Interviewer: The target is a cytochrome c domain-containing protein from an Elusimicrobiota bacterium, possibly just one domain of it: MKKTYAIFVALGLLTGGTFAYAADAPKSAAELEKEKAMKEPFANDLGPDKVDVAAYPKEAQEGYKLLQAKCTTCHTASRPLNSQFTETDGKDAGARDASAASLLKTDADIAKNKHVWQVEGGIWQRYVKRMMNKPGCTVSKDDGKKIWAFLAHDSRARKLGAKKGDWKAHREKLLADFKAKFPKRYEELYAEKH

The starting design is a 90-residue minibinder: MIEYTDEVDEAIKQAAIEELKKAGNIEAGVEVTVELEVDGETVKKTARVRREIDEDGEGPNTLNIELVDGDDDFSSVLSFSLEDVLKELE

This is the structural model for those sequences.
């Protein structure tokens, strides 16, 4: 009668070291980028992580869904949704730049409040492309174009025109709350620099 | 029609960097020639290279490479970290 050993090996229950080893595994590139981004907070991060896009053009609605699904691997959705970045409209980059210059010339309140409105013809396009180049980002060029369409449209829909006053109040509240919560970081980012 | 794959973007970036090394100047909006594959054929395109500096804000500092007569507003403009590009020029 041969009784082989109990096979044993019983490794699974006593391998807390294996679990501890796995817990020490190196972070992914995307996890490292998110940790870096969240160590450098902005007033934007204190704002809502959702926007009502039901009235937006179809491509912008698609871009919003892609932003929520894919851009949050690198930072919260609050970061772009509450940003001072304000991209003007135009058929091409030159037209958007001209529109930005005209807006800054004709609206003194926008021009002097750069932490409420940072008006540029290409700011969201550059932001999206920089995000696409981050390690661990899965945003394709087609996705990036749709995300840009959302962010650019949202700039005009929530920050300019009839909504200008509401946006100013919103950003000023975020800046005040941020100053209270992160006073040193506030001085680095938002204090008057003369 | 230009197909803007990741490989094409990297080729445009490297072509622009090589021309800037030869010119020894990244300061002004210079025009450079880049070679692209369009519909299986190699063609030469002009690219306008310029810096975008955000002196007063949180915006990215970028090197922008805009294809003259690009066929898509989003894809015909490349934006790279200005600091990363300057390291490649050293």
């Amino acid at each position: 009668m041969k009784k082989t050993y109990a096979i044993f090996v019983a490794l699974g229950l006593l391998t807390g070291g294996t679990f501890a080893y796995a817990a020490d595994a190196p972070k992914s590139a995307a996890e490292l980028e998110k940790e870096k981004a969240m160590k450098e907070p902005f007033a934007n991060d204190l704002g809502p992580d959702k926007v009502d896009v039901a009235a937006y053009p179809k491509e912008a609605q698609e871009g919003y869904k892609l932003l929520q699904a894919k851009c949050t691997t690198c930072h919260t959705a609050s970061r772009p949704l509450n940003s001072q970045f304000t991209e003007t409209d135009g058929k091409d980059a030159g037209a958007r730049d001209a529109s930005a210059a005209s807006l800054l010339k004709t609206d003194a309140d926008i021009a002097k409040n750069k932490h409420v409105w940072q008006v540029e013809g290409g700011i969201w396009q550059r932001y999206v492309k920089r995000m696409m180049n981050k390690p661990g980002c899965t945003v394709s060029k087609d996705d990036g174009k749709k995300i840009w369409a959302f962010l650019a449209h949202d700039s005009r829909a929530r920050k300019l025109g009839a909504k200008k006053g509401d946006w100013k109040a919103h950003r000023e509240k975020l800046l005040a709350d941020f100053k209270a919560k992160f006073p040193k970081r506030y001085e680095e980012l938002y204090a008057e620099k003369h | 029609m230009i197909e803007y794959t990741d490989e094409v973007d990297e080729a445009i970036k490297q072509a622009a960097i090589e021309e800037l090394k030869k010119a020894g100047n990244i300061e002004a909006g210079v025009e450079v020639t880049v070679e692209l594959e369009v519909d299986g054929e190699t063609v030469k395109k002009t690219a306008r290279v310029r810096r975008e500096i955000d002196e007063d804000g949180e915006g990215p500092n970028t090197l922008n490479i805009e294809l003259v007569d690009g066929d898509d507003d989003f894809s015909s403009v490349l934006s790279f970290s200005l600091e990363d590009v300057l390291k490649e020029l050293e």

What is the site like?

Designer: It is largely helical and rich in lysine and arginine, including the target's Arg126, Lys129, Arg130, Lys141 and Lys145. The binder meets it mainly with strands and loops. Every structure and binding effect here is computed, not measured.

Interviewer: Each mutant is compared with the parent sequence, the best design so far. Say what Y4H+F80Y does to the interaction.

Designer: It is predicted to loosen it. The binder's loop residue Tyr4 hydrogen-bonds through its backbone to target Lys141, while Phe80, on a strand, only grazes target Asn133. Both replacements are more polar rings, but the mutant has no reliable pose, and the old contacts don't explain the loss.

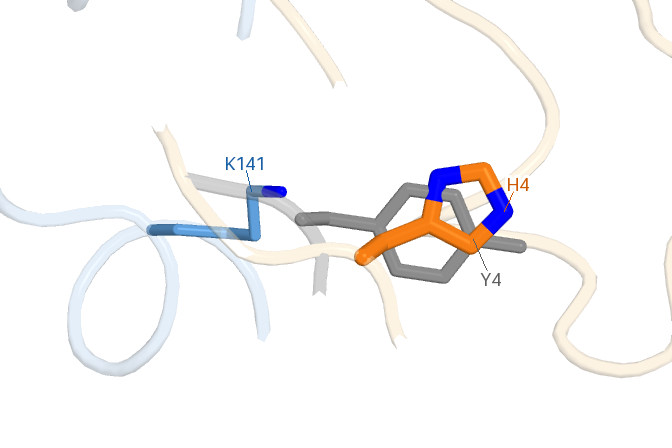
Y4H near target Lys141, with the old side chain gray, the new one orange and target residues blue. These views use one predicted model apiece and draw its polar contacts as dashes; the text follows the consensus of the predictions, so the two can differ.

Interviewer: True or false: with P60W+F74V, the binder no longer binds as well as the parent sequence.

Designer: True, it is predicted to bind less well, and its placement is uncertain. Binder Pro60 rests against target Arg130. Binder Phe74 reaches from a loop in among the target's Gln125, Lys129, Met132, Gly144, Lys145 and Trp148. Valine may underfill that pocket, though the bulky tryptophan could also be responsible.

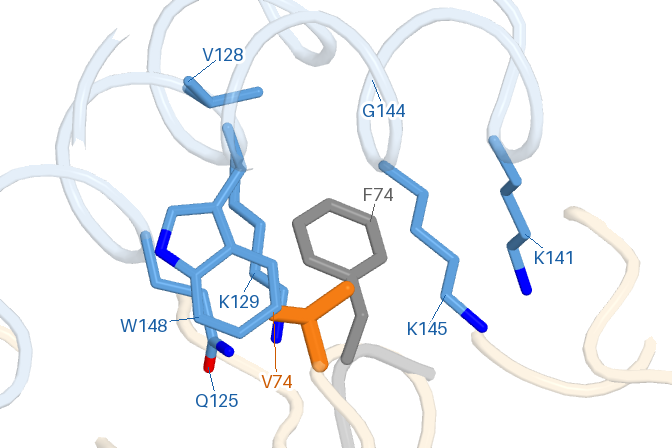
F74V laid onto the parent's pose, near target Lys129, Lys145 and Trp148.

Interviewer: What happens to binding with F74H+V77I?

Designer: It probably deteriorates sharply, and no dependable pose emerges. Histidine offers the pocket a smaller, more polar ring. Binder Val77, on a strand, bonds to target Lys129 through its backbone, which isoleucine could also do, although its extra bulk might interfere.

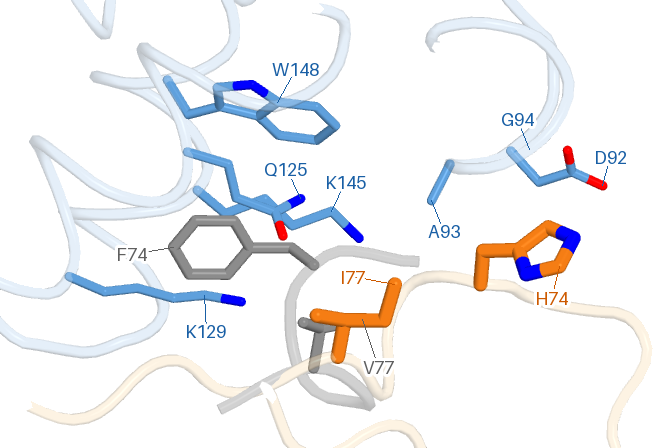
F74H+V77I laid onto the parent's pose, near target Gln125, Lys129 and Trp148.

Interviewer: What does D73E+F74Y do to the interaction?

Designer: The prediction is a looser interaction with no settled pose. Binder Asp73 forms a salt bridge with target Arg96; glutamate keeps the charge but lengthens the reach. Tyrosine adds a hydroxyl to the pocket ring. The fit here may be exacting, though Phe74 has never changed alone.

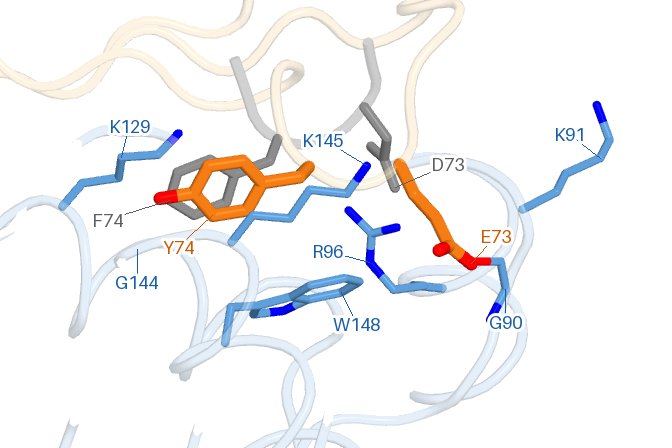
D73E+F74Y near target Arg96, Lys145 and Trp148.

Interviewer: True or false: D72G+V77Y binds less well than the parent sequence.

Designer: True, far less well by prediction. Glycine removes the charge that pairs binder Asp72 with target Lys145, and tyrosine puts a large ring beside the backbone bond to target Lys129. Either could hurt, and the pose is too uncertain to tell which does.

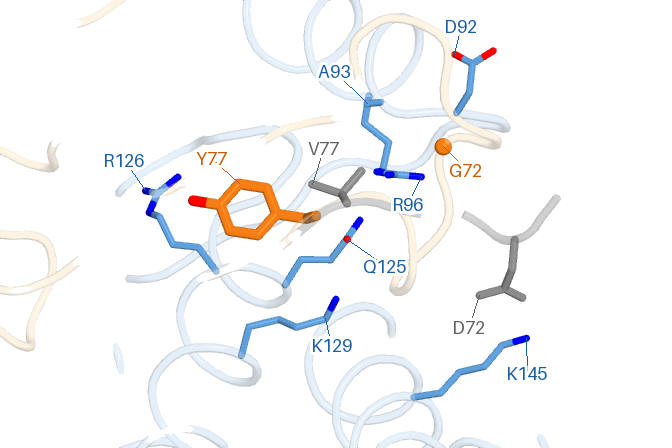
D72G+V77Y near target Arg96, Lys129 and Lys145.

Interviewer: What happens with E52Q+P60G?

Designer: Binding probably falls steeply, with no trustworthy pose. On neighbouring binder strands, Glu52 lies against target Arg126 and Pro60 against target Arg130. The mutant gives up a negative charge beside an arginine as well as a rigid ring, and this pair can't separate their effects.

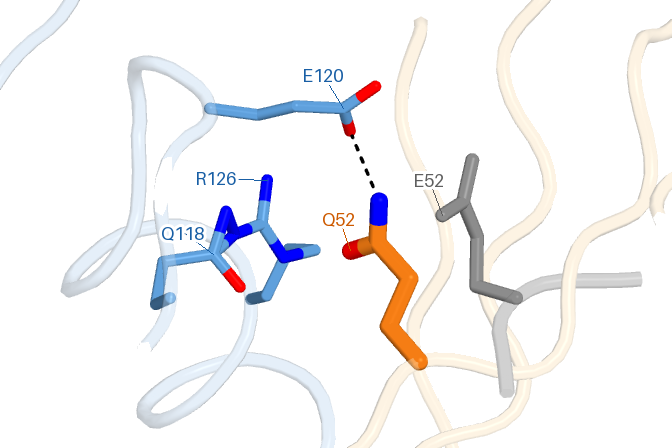
E52Q near target Gln118, Glu120 and Arg126.

Interviewer: Say what Y4A+E58D does.

Designer: It is expected to loosen the interaction greatly, leaving the pose unresolved. Binder Glu58, in a loop, touches target Phe42 and Tyr190 and hydrogen-bonds to target Gln84 and Tyr190. Aspartate may be too short for that. Alanine keeps the backbone that meets target Lys141, but loses any support the ring gives its loop.

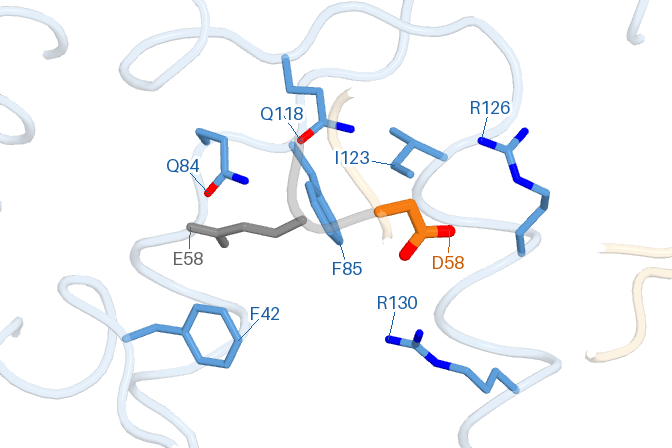
E58D laid onto the parent's pose, near target Phe42, Gln84 and Phe85.

Interviewer: True or false: D73L+S79Y weakens binding.

Designer: True, according to the prediction, which cannot place this mutant with confidence. Leucine cannot form the salt bridge to target Arg96. Binder Ser79 sits on a strand against target Arg126 and Lys129, where tyrosine may be too large.

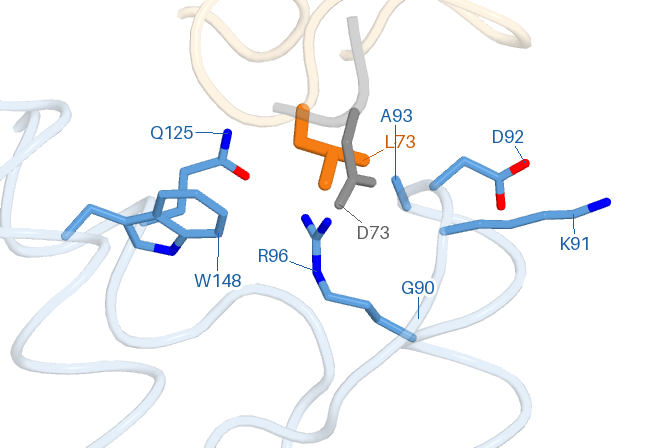
D73L near target Arg96, Gln125 and Trp148.

Interviewer: What happens when the binder carries D9R?

Designer: Binding probably deteriorates a great deal, and no convincing pose remains. Asp9, on the binder's first helix, makes a salt bridge with target Lys141. Arginine reverses the charge, presumably turning attraction into repulsion. This time the loss belongs to a single mutation.

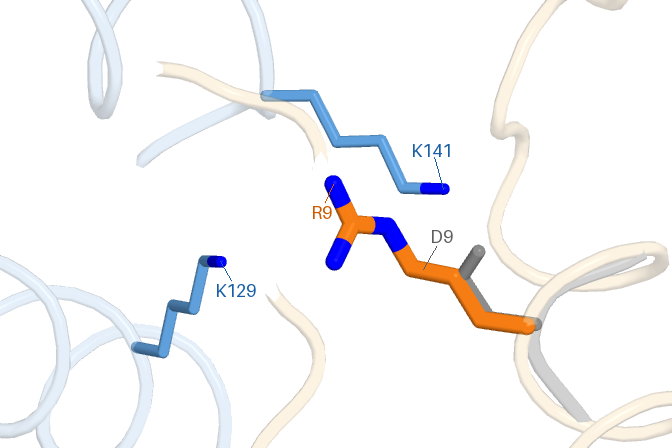
D9R laid onto the parent's pose, near target Lys129 and Lys141.

Interviewer: What does T5E+L78G do to the interaction?

Designer: It loosens it severely in the model, with no firm pose. Binder Thr5, in a loop, bonds to target Lys141 through its backbone, and binder Leu78 just brushes target Lys129. Those contacts explain little, since glutamate should suit a lysine. Glycine might destabilize the strand.

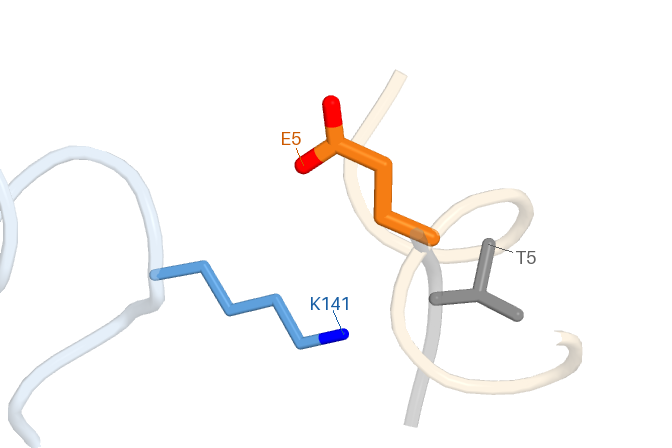
T5E laid onto the parent's pose, near target Lys141.

Interviewer: True or false: with D56N+S81Y, the binder no longer binds as well.

Designer: False; it is predicted to bind far better. Binder loop residue 56 trades its salt bridge with target Lys114 for a backbone hydrogen bond to target His115. Binder Ser81, on a strand, has no stable contact, whereas tyrosine lies against target Arg130, Met131 and Lys134. Their long side chains plausibly make a good bed for a ring.

The pose also moves: binder Asp73 and Val77 gain contacts with target Gln125, while target Arg126 loses its packing with binder Glu52 and comes near the like-charged binder Arg50. Neither mutation can take sole credit, and both enter the parent sequence.

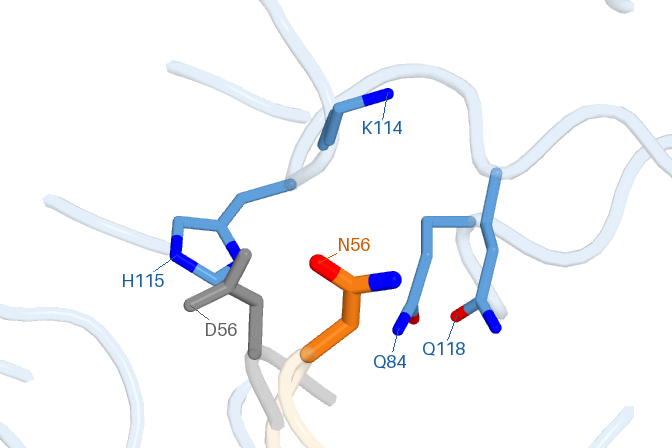
D56N near target Lys114 and His115, with the old binder laid onto the new pose.

Interviewer: What happens to binding with V49I+T62Y?

Designer: It probably improves, so both are kept. Binder strand position 49 makes no lasting target contact with either residue. Thr62, on the next strand, now sits against target Arg130, as does the tyrosine replacing it. An aromatic face may suit arginine's flat, charged end better, though isoleucine could help within the binder. The pose shifts, and binder Glu58 leaves target Phe42.

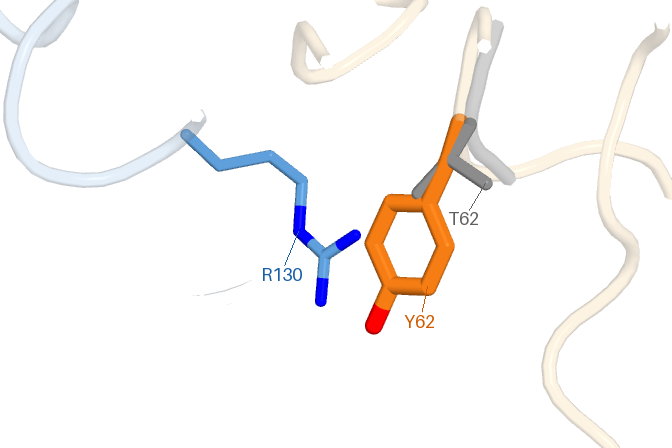
T62Y beside target Arg130.

Interviewer: Say what P60G does by itself.

Designer: It is predicted to tighten the interaction, and it joins the parent sequence. By now neither proline nor glycine at binder position 60 holds a target contact. But the pose adjusts: binder Asp54 hydrogen-bonds to target Gln118, and binder Asn56 gains a backbone bond to target Gln84 and leans on target Lys114. Glycine may let the adjoining loop settle. It fared badly alongside E52Q, but the parent also differed then, with Pro60 touching the target, so that doesn't prove E52Q was at fault.

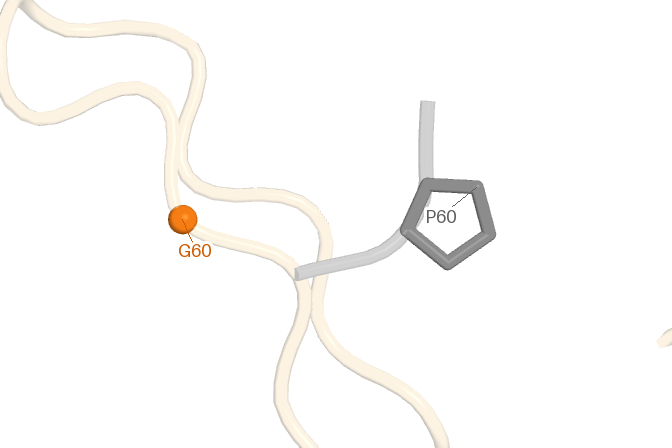
P60G, with the old binder laid onto the new pose and no target residue close enough to draw.

Interviewer: True or false: N56Q+D73V binds less well than the parent sequence.

Designer: True, and the predicted drop is large. The longer glutamine loses binder Asn56's contacts with target Gln84, Lys114 and His115, and only skims target Thr86. Valine at binder position 73 keeps the backbone bond to target Gln125 and touches target Trp148, but forfeits the Arg96 salt bridge and the side-chain bond to Gln125. As the pose shifts, binder Thr5 also parts from target Lys141, and binder Glu83 from target Lys36. The new hydrophobic contact apparently can't repay these polar losses.

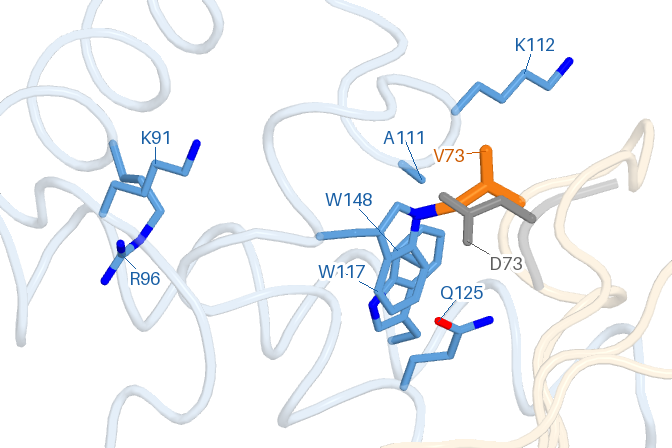
D73V near target Arg96, Gln125 and Trp148.

Interviewer: What happens with Y4F+E58F?

Designer: Binding probably deteriorates sharply. Binder Glu58 rests on target Phe85, and phenylalanine extends that packing to target Phe42, Arg79 and Tyr127. Yet the pose moves, and binder positions 4 and 5 both lose their backbone bonds to target Lys141. The new ring may pull the binder out of place, or the missing tyrosine hydroxyl may matter.

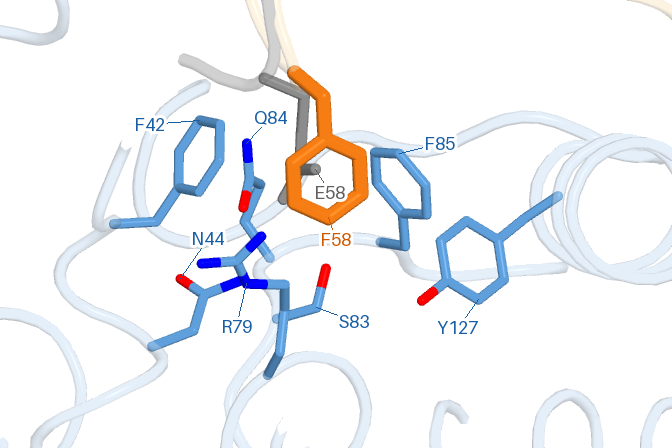
E58F near target Phe42, Arg79, Phe85 and Tyr127.

Interviewer: Which design comes out best overall?

Designer: The one carrying V49I+D56N+P60G+T62Y+S81Y. It is predicted to bind far better than the start, with a confidently modelled interface: MIEYTDEVDEAIKQAAIEELKKAGNIEAGVEVTVELEVDGETVKKTARIRREIDENGEGGNYLNIELVDGDDDFSSVLSFYLEDVLKELE

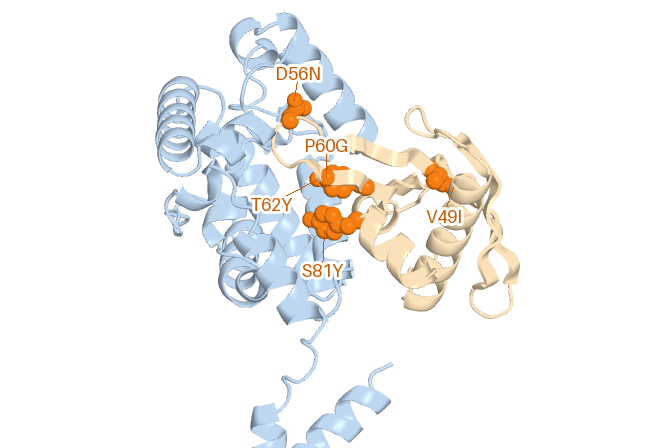
The final complex, target pale blue and binder pale orange, with side chains that differ from the start as orange spheres.

Interviewer: So what does this target want from a binder?

Designer: The predictions favor phenylalanine at binder position 74, in the pocket by target Met132 and Trp148, with small Val77 and Ser79 along the target helix. They favor acids facing the target's positive charges: binder Asp6 and Asp9 at Lys141, Asp73 at Arg96, and Glu52 at Arg126. Binder tyrosines at 62 and 81 cover target Arg130, while Asn56 supplies backbone bonds to target Gln84 and His115, perhaps helped by Gly60.

The clearest thing to avoid is a positive charge at binder position 9. Mutants replacing binder Tyr4, Glu58, Asp73, Phe74 or Val77 also fare worse in the predictions, though always with a second mutation present. And extra hydrophobic packing looks a poor trade when it costs the salt bridges and backbone bonds that hold the binder in place.